Side-chain swaps in a nanobody against a Eubacteriales protein

The target was a pyridoxamine 5'-phosphate oxidase N-terminal domain-containing protein from Eubacteriales.

Target sequence: MENVNVVAKYLQDSKVWYLATNGEAGPDVRPMGIAIPYNGKLYFILAKPMNLHKQLQIDGKVAISAYYDEKILRLYGAAVLDDTDETKDAFISMSEQIEQMFPKEVIAPYYLKDTKASIGSMGGESESYEF

Starting nanobody, numbered sequentially rather than by an antibody scheme: QVQLVETGGGLVQPGGSLRLSCTASGFTVSDNKMNWVRQAPGKGLEWLSGIFPGGGYKYYADSVKGRFTISRDNAKNTLYLQMNSLQPDDTAVYFCAKDIDDDFFGFPGPESYIWGQGTQVTVSS

Predicted complex (target, then binder):
């Protein structure tokens, strides 16, 4: 997916991007370090024992912000769990660090759907991406 | 303010057992993701085990699974590593490490952790 690849590359290049979720005490946000384009979808990975996993199972609506290369990414979408062995095996094969840090049964891949994103400089034009 | 102090290292014979302790101050162990990491002579860092906050899900590197057990005592604010069936290649400095952010899932390097000073474990006949 061309749009997925553009957004994924921006997030990868930013190295650290921020994921906002609906938490028990209201909005919650944390840094994230992995974005993977796979099978036409934009994935990120977390671990099942993380509080983030519990939050997304209750309410998958998310927002993403990143600042890189003098541009701002803003993204809104819905996070969907893909707890299949096929996806986990694919991601482990892409990076030995994922397998070394977390056992396969703990990994929780999520992809984004109903996604609207923009990337652009402050005060300038932005490009929009949907997927 | 945040400090981690490892104790319990020493000399042990092959096949033996040893329990490491990591006493924390400046934060609550059970509220944070905690780890054990080791560095053998002339080698890089090797992550061994982790325990998640709250319910305390535990996980292990393949090299130590079945031999090592991570645990914690919330009343003492202390993390433990029980090491059984020790072999000479387990010889290393063992570090207790706290994740800086419990919800961060990235490719961690040393800067992703707050480290203790380490304790030496030597496995020798």
């Amino acid at each position: 997916m061309e749009n997925v690849n553009v957004v994924a590359k921006y997030l990868q290049d930013s190295k650290v991007w921020y994921l906002a979720t609906n938490g028990e005490a209201g909005p919650d946000v944390r840094p994230m370090g992995i974005a993977i384009p796979y099978n036409g979808k934009l994935y990120f990975i977390l671990a099942k024992p993380m509080n983030l996993h519990k939050q997304l199972q209750i309410d998958g609506k998310v927002a993403i912000s990143a600042y890189y290369d003098e541009k701002i990414l803003r993204l809104y979408g819905a996070a969907v769990l893909d707890d299949t062995d096929e996806t986990k095996d694919a991601f482990i094969s892409m990076s030995e660090q994922i397998e070394q840090m977390f056992p396969k049964e703990v990994i929780a891949p999520y992809y984004l759907k109903d996604t609207k994103a923009s990337i652009g400089s402050m005060g300038g034009e932005s490009e929009s991406y949907e997927f | 303010q945040v400090q981690l102090v490892e104790t319990g290292g020493g000399l042990v014979q092959p096949g033996g057992s040893l329990r490491l302790s990591c006493t924390a101050s400046g934060f609550t162990v059970s509220d944070n993701k905690m780890n054990w990491v080791r560095q053998a002579p002339g080698k890089g860092l090797e992550w061994l085990s982790g325990i998640f906050p709250g319910g305390g899900y535990k996980y292990y590197a393949d090299s130590v699974k079945g031999r090592f057990t991570i645990s914690r005592d919330n009343a003492k604010n202390t993390l433990y590593l029980q090491m059984n069936s020790l072999q000479p290649d387990d010889t290393a400095v063992y570090f207790c490490a706290k994740d800086i952010d419990d919800d961060f899932f990235g490719f961690p390097g040393p800067e992703s952790y707050i480290w203790g000073q380490g304790t030496q474990v030597t496995v020798s006949s």

Every structure and outcome here was computed, and none was measured.

1. The first variant swapped the binder's Lys33 to Leu in CDR1, where the lysine had rested against target Phe102. Predicted affinity fell, and the starting design was kept. No reliable placement on the target emerged, so contacts could not explain the loss.

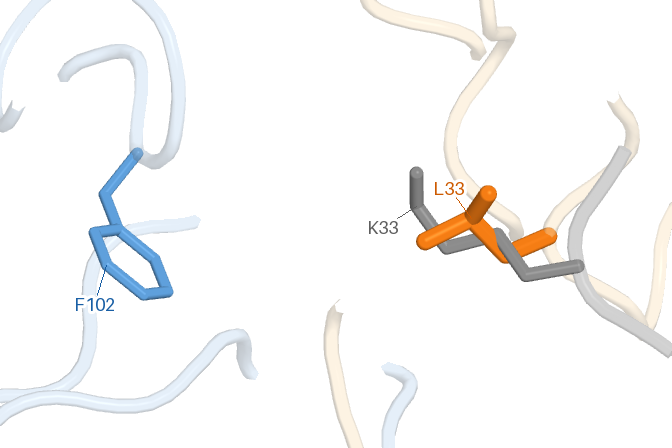
Lys33 to Leu beside target Phe102, with the old side chain gray, the new one orange and the target blue. Dashes in these pictures mark polar contacts in a single prediction; the text follows the consensus of the predictions, so the two can differ.

2. Phe52 to Thr and Tyr59 to Ile in CDR2 came with Phe105 to Met in CDR3. All three rings had touched target Phe102, among other residues. The modelled interaction got weaker, and the swaps were dropped. The binding geometry was uncertain, though removing so much aromatic surface may have loosened the packing.

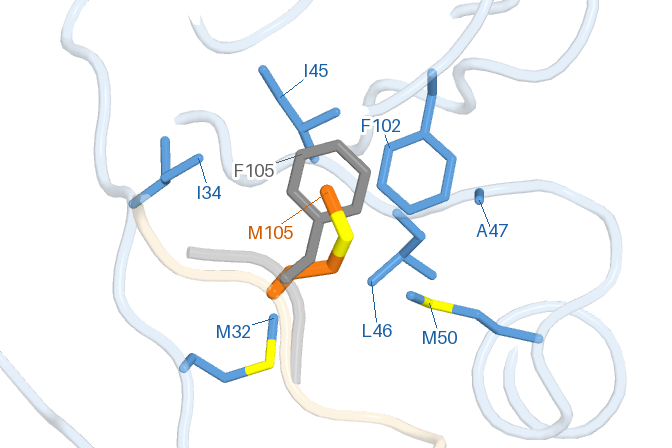
Phe105 to Met among target residues including Ile34, Leu46, Met50 and Phe102.

3. Phe52 to Arg was paired with Phe107 to Tyr in CDR3. The first ring had contacted target Ala47, Pro49 and Phe102, and the second Ile34, Ser95, Gln97 and Ile98. This pair was computed to be unfavorable and was set aside. It gave no dependable structure; perhaps these largely nonpolar patches tolerated the added charge or hydroxyl poorly.

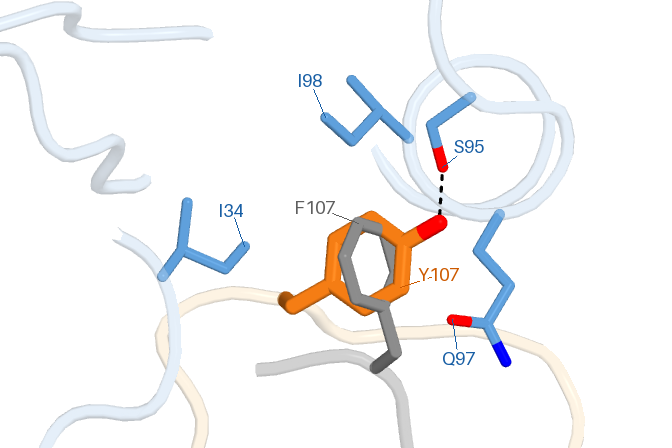
Phe107 to Tyr near target Ile34, Ser95, Gln97 and Ile98.

4. CDR3 took three swaps: Phe105 to Thr, Gly106 to Leu and Phe107 to Ile. The rings had covered a patch including target Ile34, Leu46 and Ile98, while the glycine had grazed Gly33 and Ile34. Predicted affinity rose, making this the best design so far. The binder shifted, setting Leu106 against target Met32 and leaving Thr105 and Ile107 just brushing target Met101. Redistributing bulk may have seated the loop better, but no single swap could be credited.

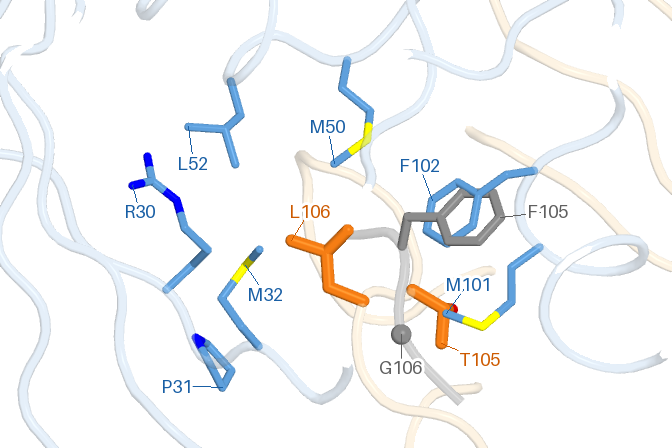
Phe105 to Thr and Gly106 to Leu near target Met32, Met50 and Met101, with the old binder laid onto the new pose.

5. Tyr57 to Phe in CDR2 accompanied Pro108 to Glu in CDR3. The tyrosine had hydrogen-bonded to target Glu105, and the proline had leaned on target Met101. The variant was expected to be a weaker binder and was not kept. Phe57 preserved the ring's packing but lacked the hydrogen bond, while Glu108 met target Gln97. Losing either the hydroxyl or the rigid, nonpolar proline could have been responsible.

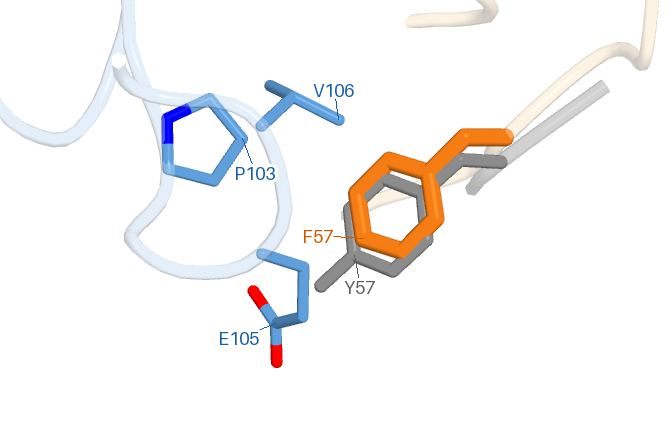
Tyr57 to Phe beside target Pro103, Glu105 and Val106.

6. This variant combined Tyr57 to Asn, Tyr59 to Asp and, in CDR3, Tyr113 to Ala. The first two tyrosines had flanked target Pro103, hydrogen-bonding to Glu105 and the Gln100 backbone respectively; the third had skimmed Gln100. Predicted affinity fell sharply, so all three tyrosines stayed. The complex could not be modelled with confidence, but lost ring packing was a plausible cause.

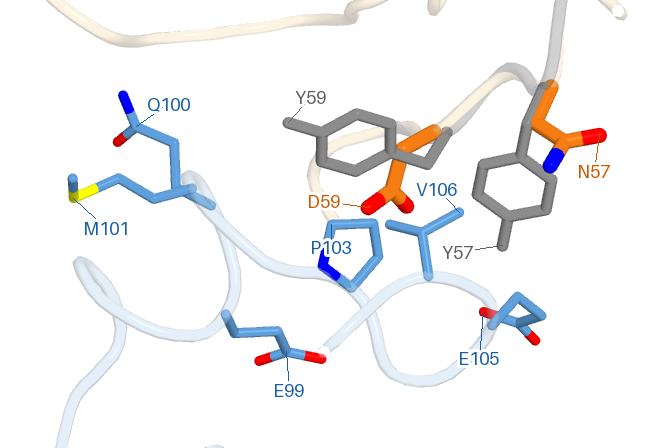
Tyr59 to Asp and Tyr57 to Asn near target Gln100, Pro103 and Glu105, with the variant laid onto the earlier design's pose.

7. Ile107 to Arg replaced a side chain in faint contact with target Met101. The swap was predicted to impair binding and was discarded. The arginine only grazed target Val16, and binder Pro108 lost its packing against Met101, suggesting that a long, charged residue unsettled this nonpolar stretch.

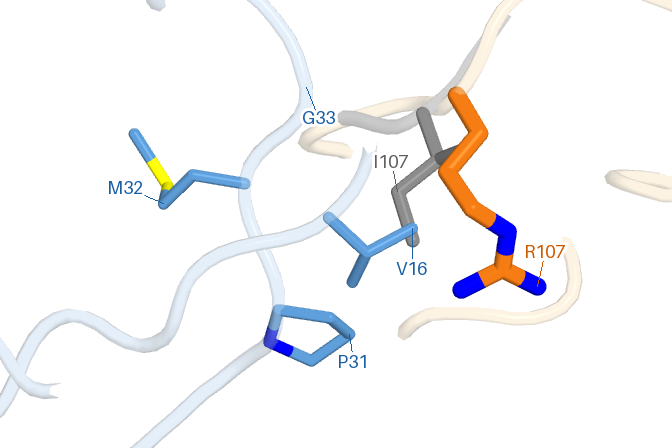
Ile107 to Arg near target Val16, Pro31, Met32 and Gly33.

8. Phe104 to Gly removed a CDR3 ring that had only brushed target Met50. The modelled interaction got much stronger, and the swap was carried forward. Gly104 lay lightly against target Met50, Met101 and Phe102, while binder Ile107 gained packing against target Gly33. Glycine's small size and backbone freedom probably let the loop settle more comfortably.

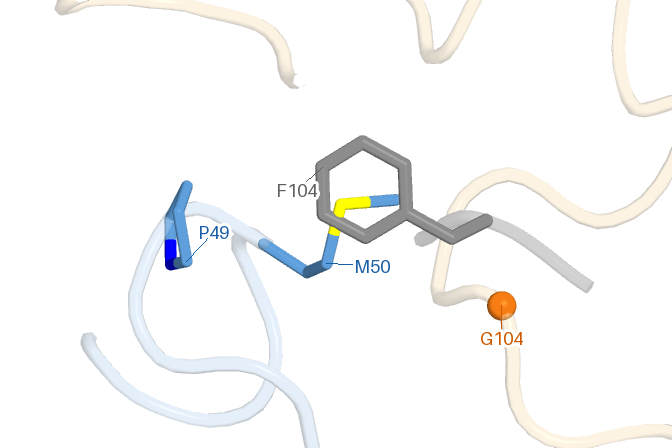
Phe104 to Gly beside target Pro49 and Met50.

9. Lys33 to Phe altered a CDR1 residue that now made only glancing contact with target Met50. Predicted affinity fell, and the lysine stayed. Phe33 found no lasting partner, and the binder moved, gaining some contacts but pulling Phe52 and Tyr57 off target Pro103. Since leucine had also fared poorly, this position may prefer a charged or polar side chain.

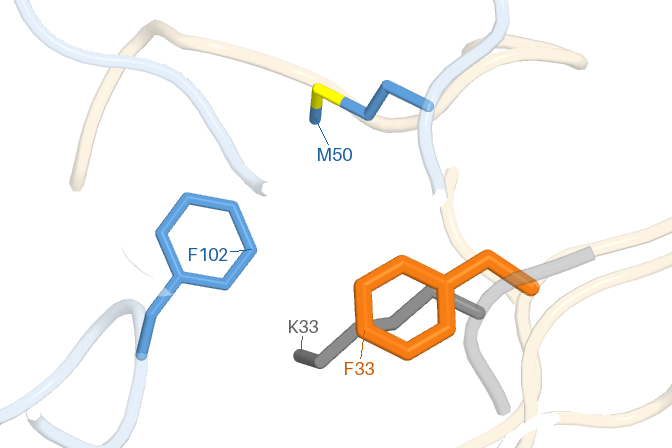
Lys33 to Phe with target Met50 and Phe102.

10. Lys58 to Thr in CDR2 came with Ser112 to Tyr in CDR3; neither old residue had touched the target consistently. Together they were predicted to improve binding, and both joined the best design so far. Tyr112 lay against target Val16, while Thr58 had no stable partner. The binder shifted, and its framework Trp47 gained a backbone hydrogen bond with target Gln100. The new ring contact may have helped, although the swaps were not tested separately.

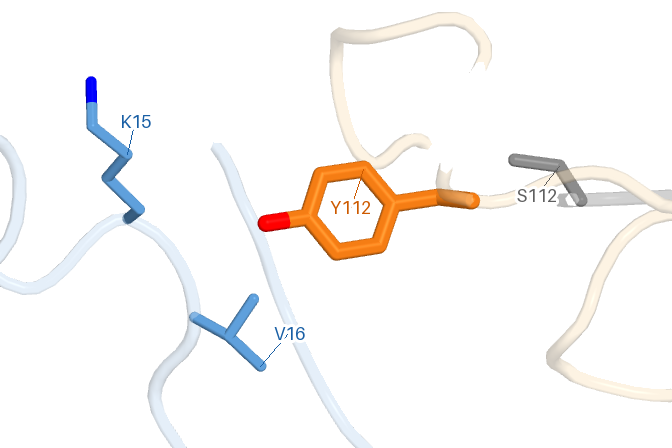
Ser112 to Tyr beside target Lys15 and Val16.

11. Asp102 to Pro changed a CDR3 residue with no persistent target contact. It was computed to be favorable and was retained. The proline also stayed clear of the target, but binder Leu106 gained packing against target Met32 and Leu46, and binder Tyr57 bonded to target Glu105. The binder's Trp47 and Tyr59 lost hydrogen bonds. Proline may have acted indirectly, by stiffening the loop in a suitable shape.

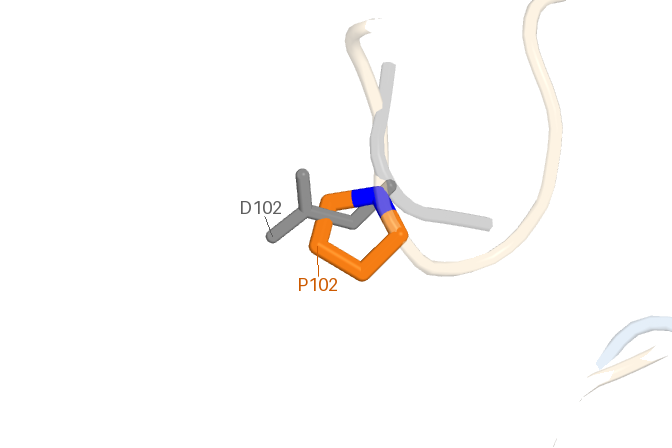
Asp102 to Pro, with no target residue close enough to be drawn.

12. Thr58 to His replaced a residue just within reach of target Glu105. Predicted affinity was essentially unchanged, so threonine remained. Histidine made the same marginal contact, suggesting that neither side chain contributed much.

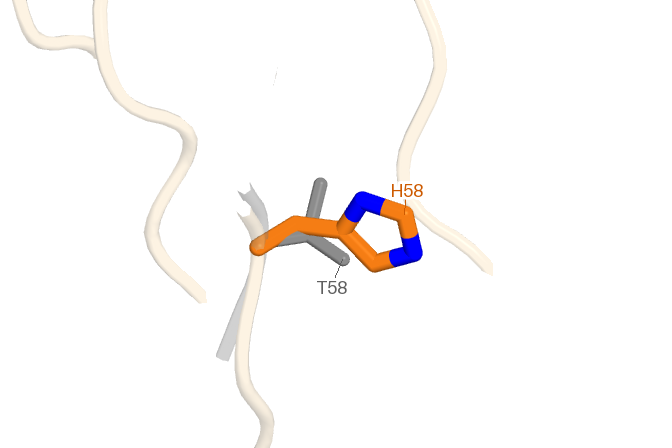
Thr58 to His, with no target residue near enough to show.

13. Asp101 to Arg, Thr105 to Ile and Tyr112 to Phe changed CDR3 residues that had lightly touched target Arg30, Met101 and Val16, respectively. The variant was expected to be a far weaker binder and was dropped. Arg101 pressed against target Arg30 and Pro31, while the other two made only slight contacts. The binder's Tyr57 and Asp103 each lost a hydrogen bond. Repulsion between the arginines likely contributed, though it was not isolated.

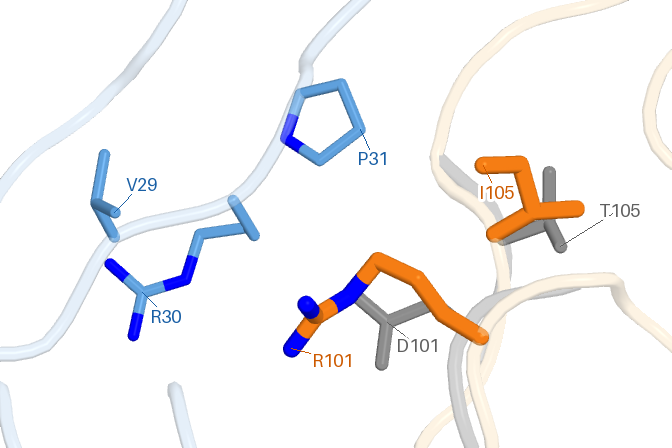
Asp101 to Arg and Thr105 to Ile near target Val29, Arg30 and Pro31.

14. Asp103 to Gln, Gly104 to Leu and Pro108 to Trp came together in CDR3. The aspartate had hydrogen-bonded to the target backbone at Asn51 and Leu52, the glycine had grazed Met50, and the proline had nestled against Gly33, Ile34, Gln97 and Met101. The modelled interaction got much weaker, and none was kept. In a shifted pose, Gln103 bonded to the backbone of target Ile45, Leu104 met target Val16, Pro31 and Met32, and Trp108 lay on target Gln97 and Met101. The extra bulk may have displaced the loop from its anchors.

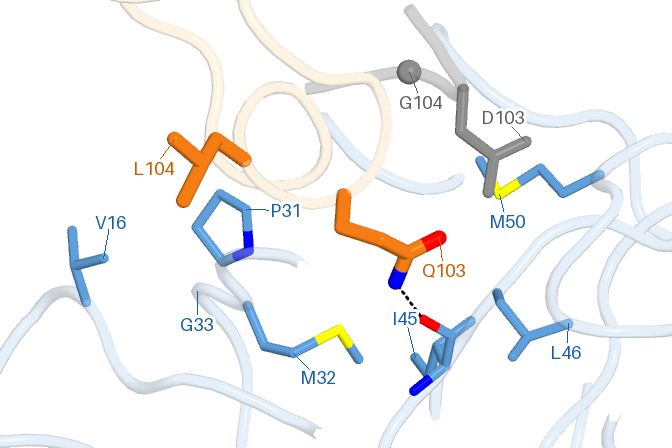
Asp103 to Gln and Gly104 to Leu near target Val16, Met32, Ile45 and Met50, with the old binder laid onto the new pose.

15. Asp103 to Phe was combined with Leu106 to Phe and Pro108 to Leu. The aspartate and proline had the contacts just described, while Leu106 had sat among target Met32, Leu46, Met50 and Phe102. Predicted affinity fell steeply, and the variant was set aside. Phe106 and Leu108 still packed against the target, but Phe103 merely brushed target Met50, and binder Tyr57 lost its bond to target Glu105. Nonpolar packing apparently could not make up for the lost polar contacts.

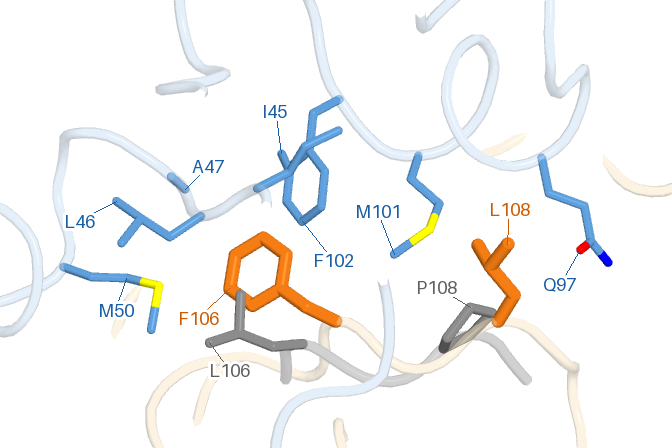
Leu106 to Phe and Pro108 to Leu near target Leu46, Met50, Gln97 and Phe102.

The best design overall was variant 11, predicted to bind far more strongly than the start. It carried Lys58 to Thr, Asp102 to Pro, Phe104 to Gly, Phe105 to Thr, Gly106 to Leu, Phe107 to Ile and Ser112 to Tyr.

Final sequence: QVQLVETGGGLVQPGGSLRLSCTASGFTVSDNKMNWVRQAPGKGLEWLSGIFPGGGYTYYADSVKGRFTISRDNAKNTLYLQMNSLQPDDTAVYFCAKDIDPDGTLIPGPEYYIWGQGTQVTVSS

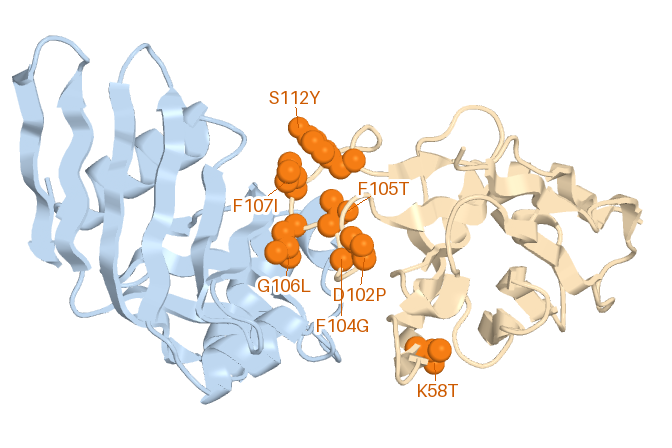
The whole final complex, with the target pale blue, the binder pale orange and the side chains that differ from the start as orange spheres.

The predictions favored moderately sized nonpolar side chains at the center of CDR3. In the confidently modelled final interface, binder Leu106 sat among target Met32, Leu46, Met50 and Phe102 and paired backbones with Gly33. Binder Ile107 covered target Val16 and Pro31, and binder Pro108 met target Ile34, Gln97 and Met101. Glycine at binder position 104 and proline at 102 probably supported this fit.

Around that core, the favored binder used Asp103 to hydrogen-bond to the target backbone at Asn51 and Leu52. Its CDR2 supplied aromatic rings, with Phe52 against target Pro49, and Tyr57 and Tyr59 against target Val106. Target Glu105 took a hydrogen bond from binder Tyr57 and a salt bridge from framework Lys65.

The predictions argued against hydrophobic replacements for binder Lys33 and arginine at 107. Less certainly, because the swaps came in groups, they also disfavored stripping the CDR2 rings, placing positive charge beside target Arg30, and replacing binder Asp103 or Pro108.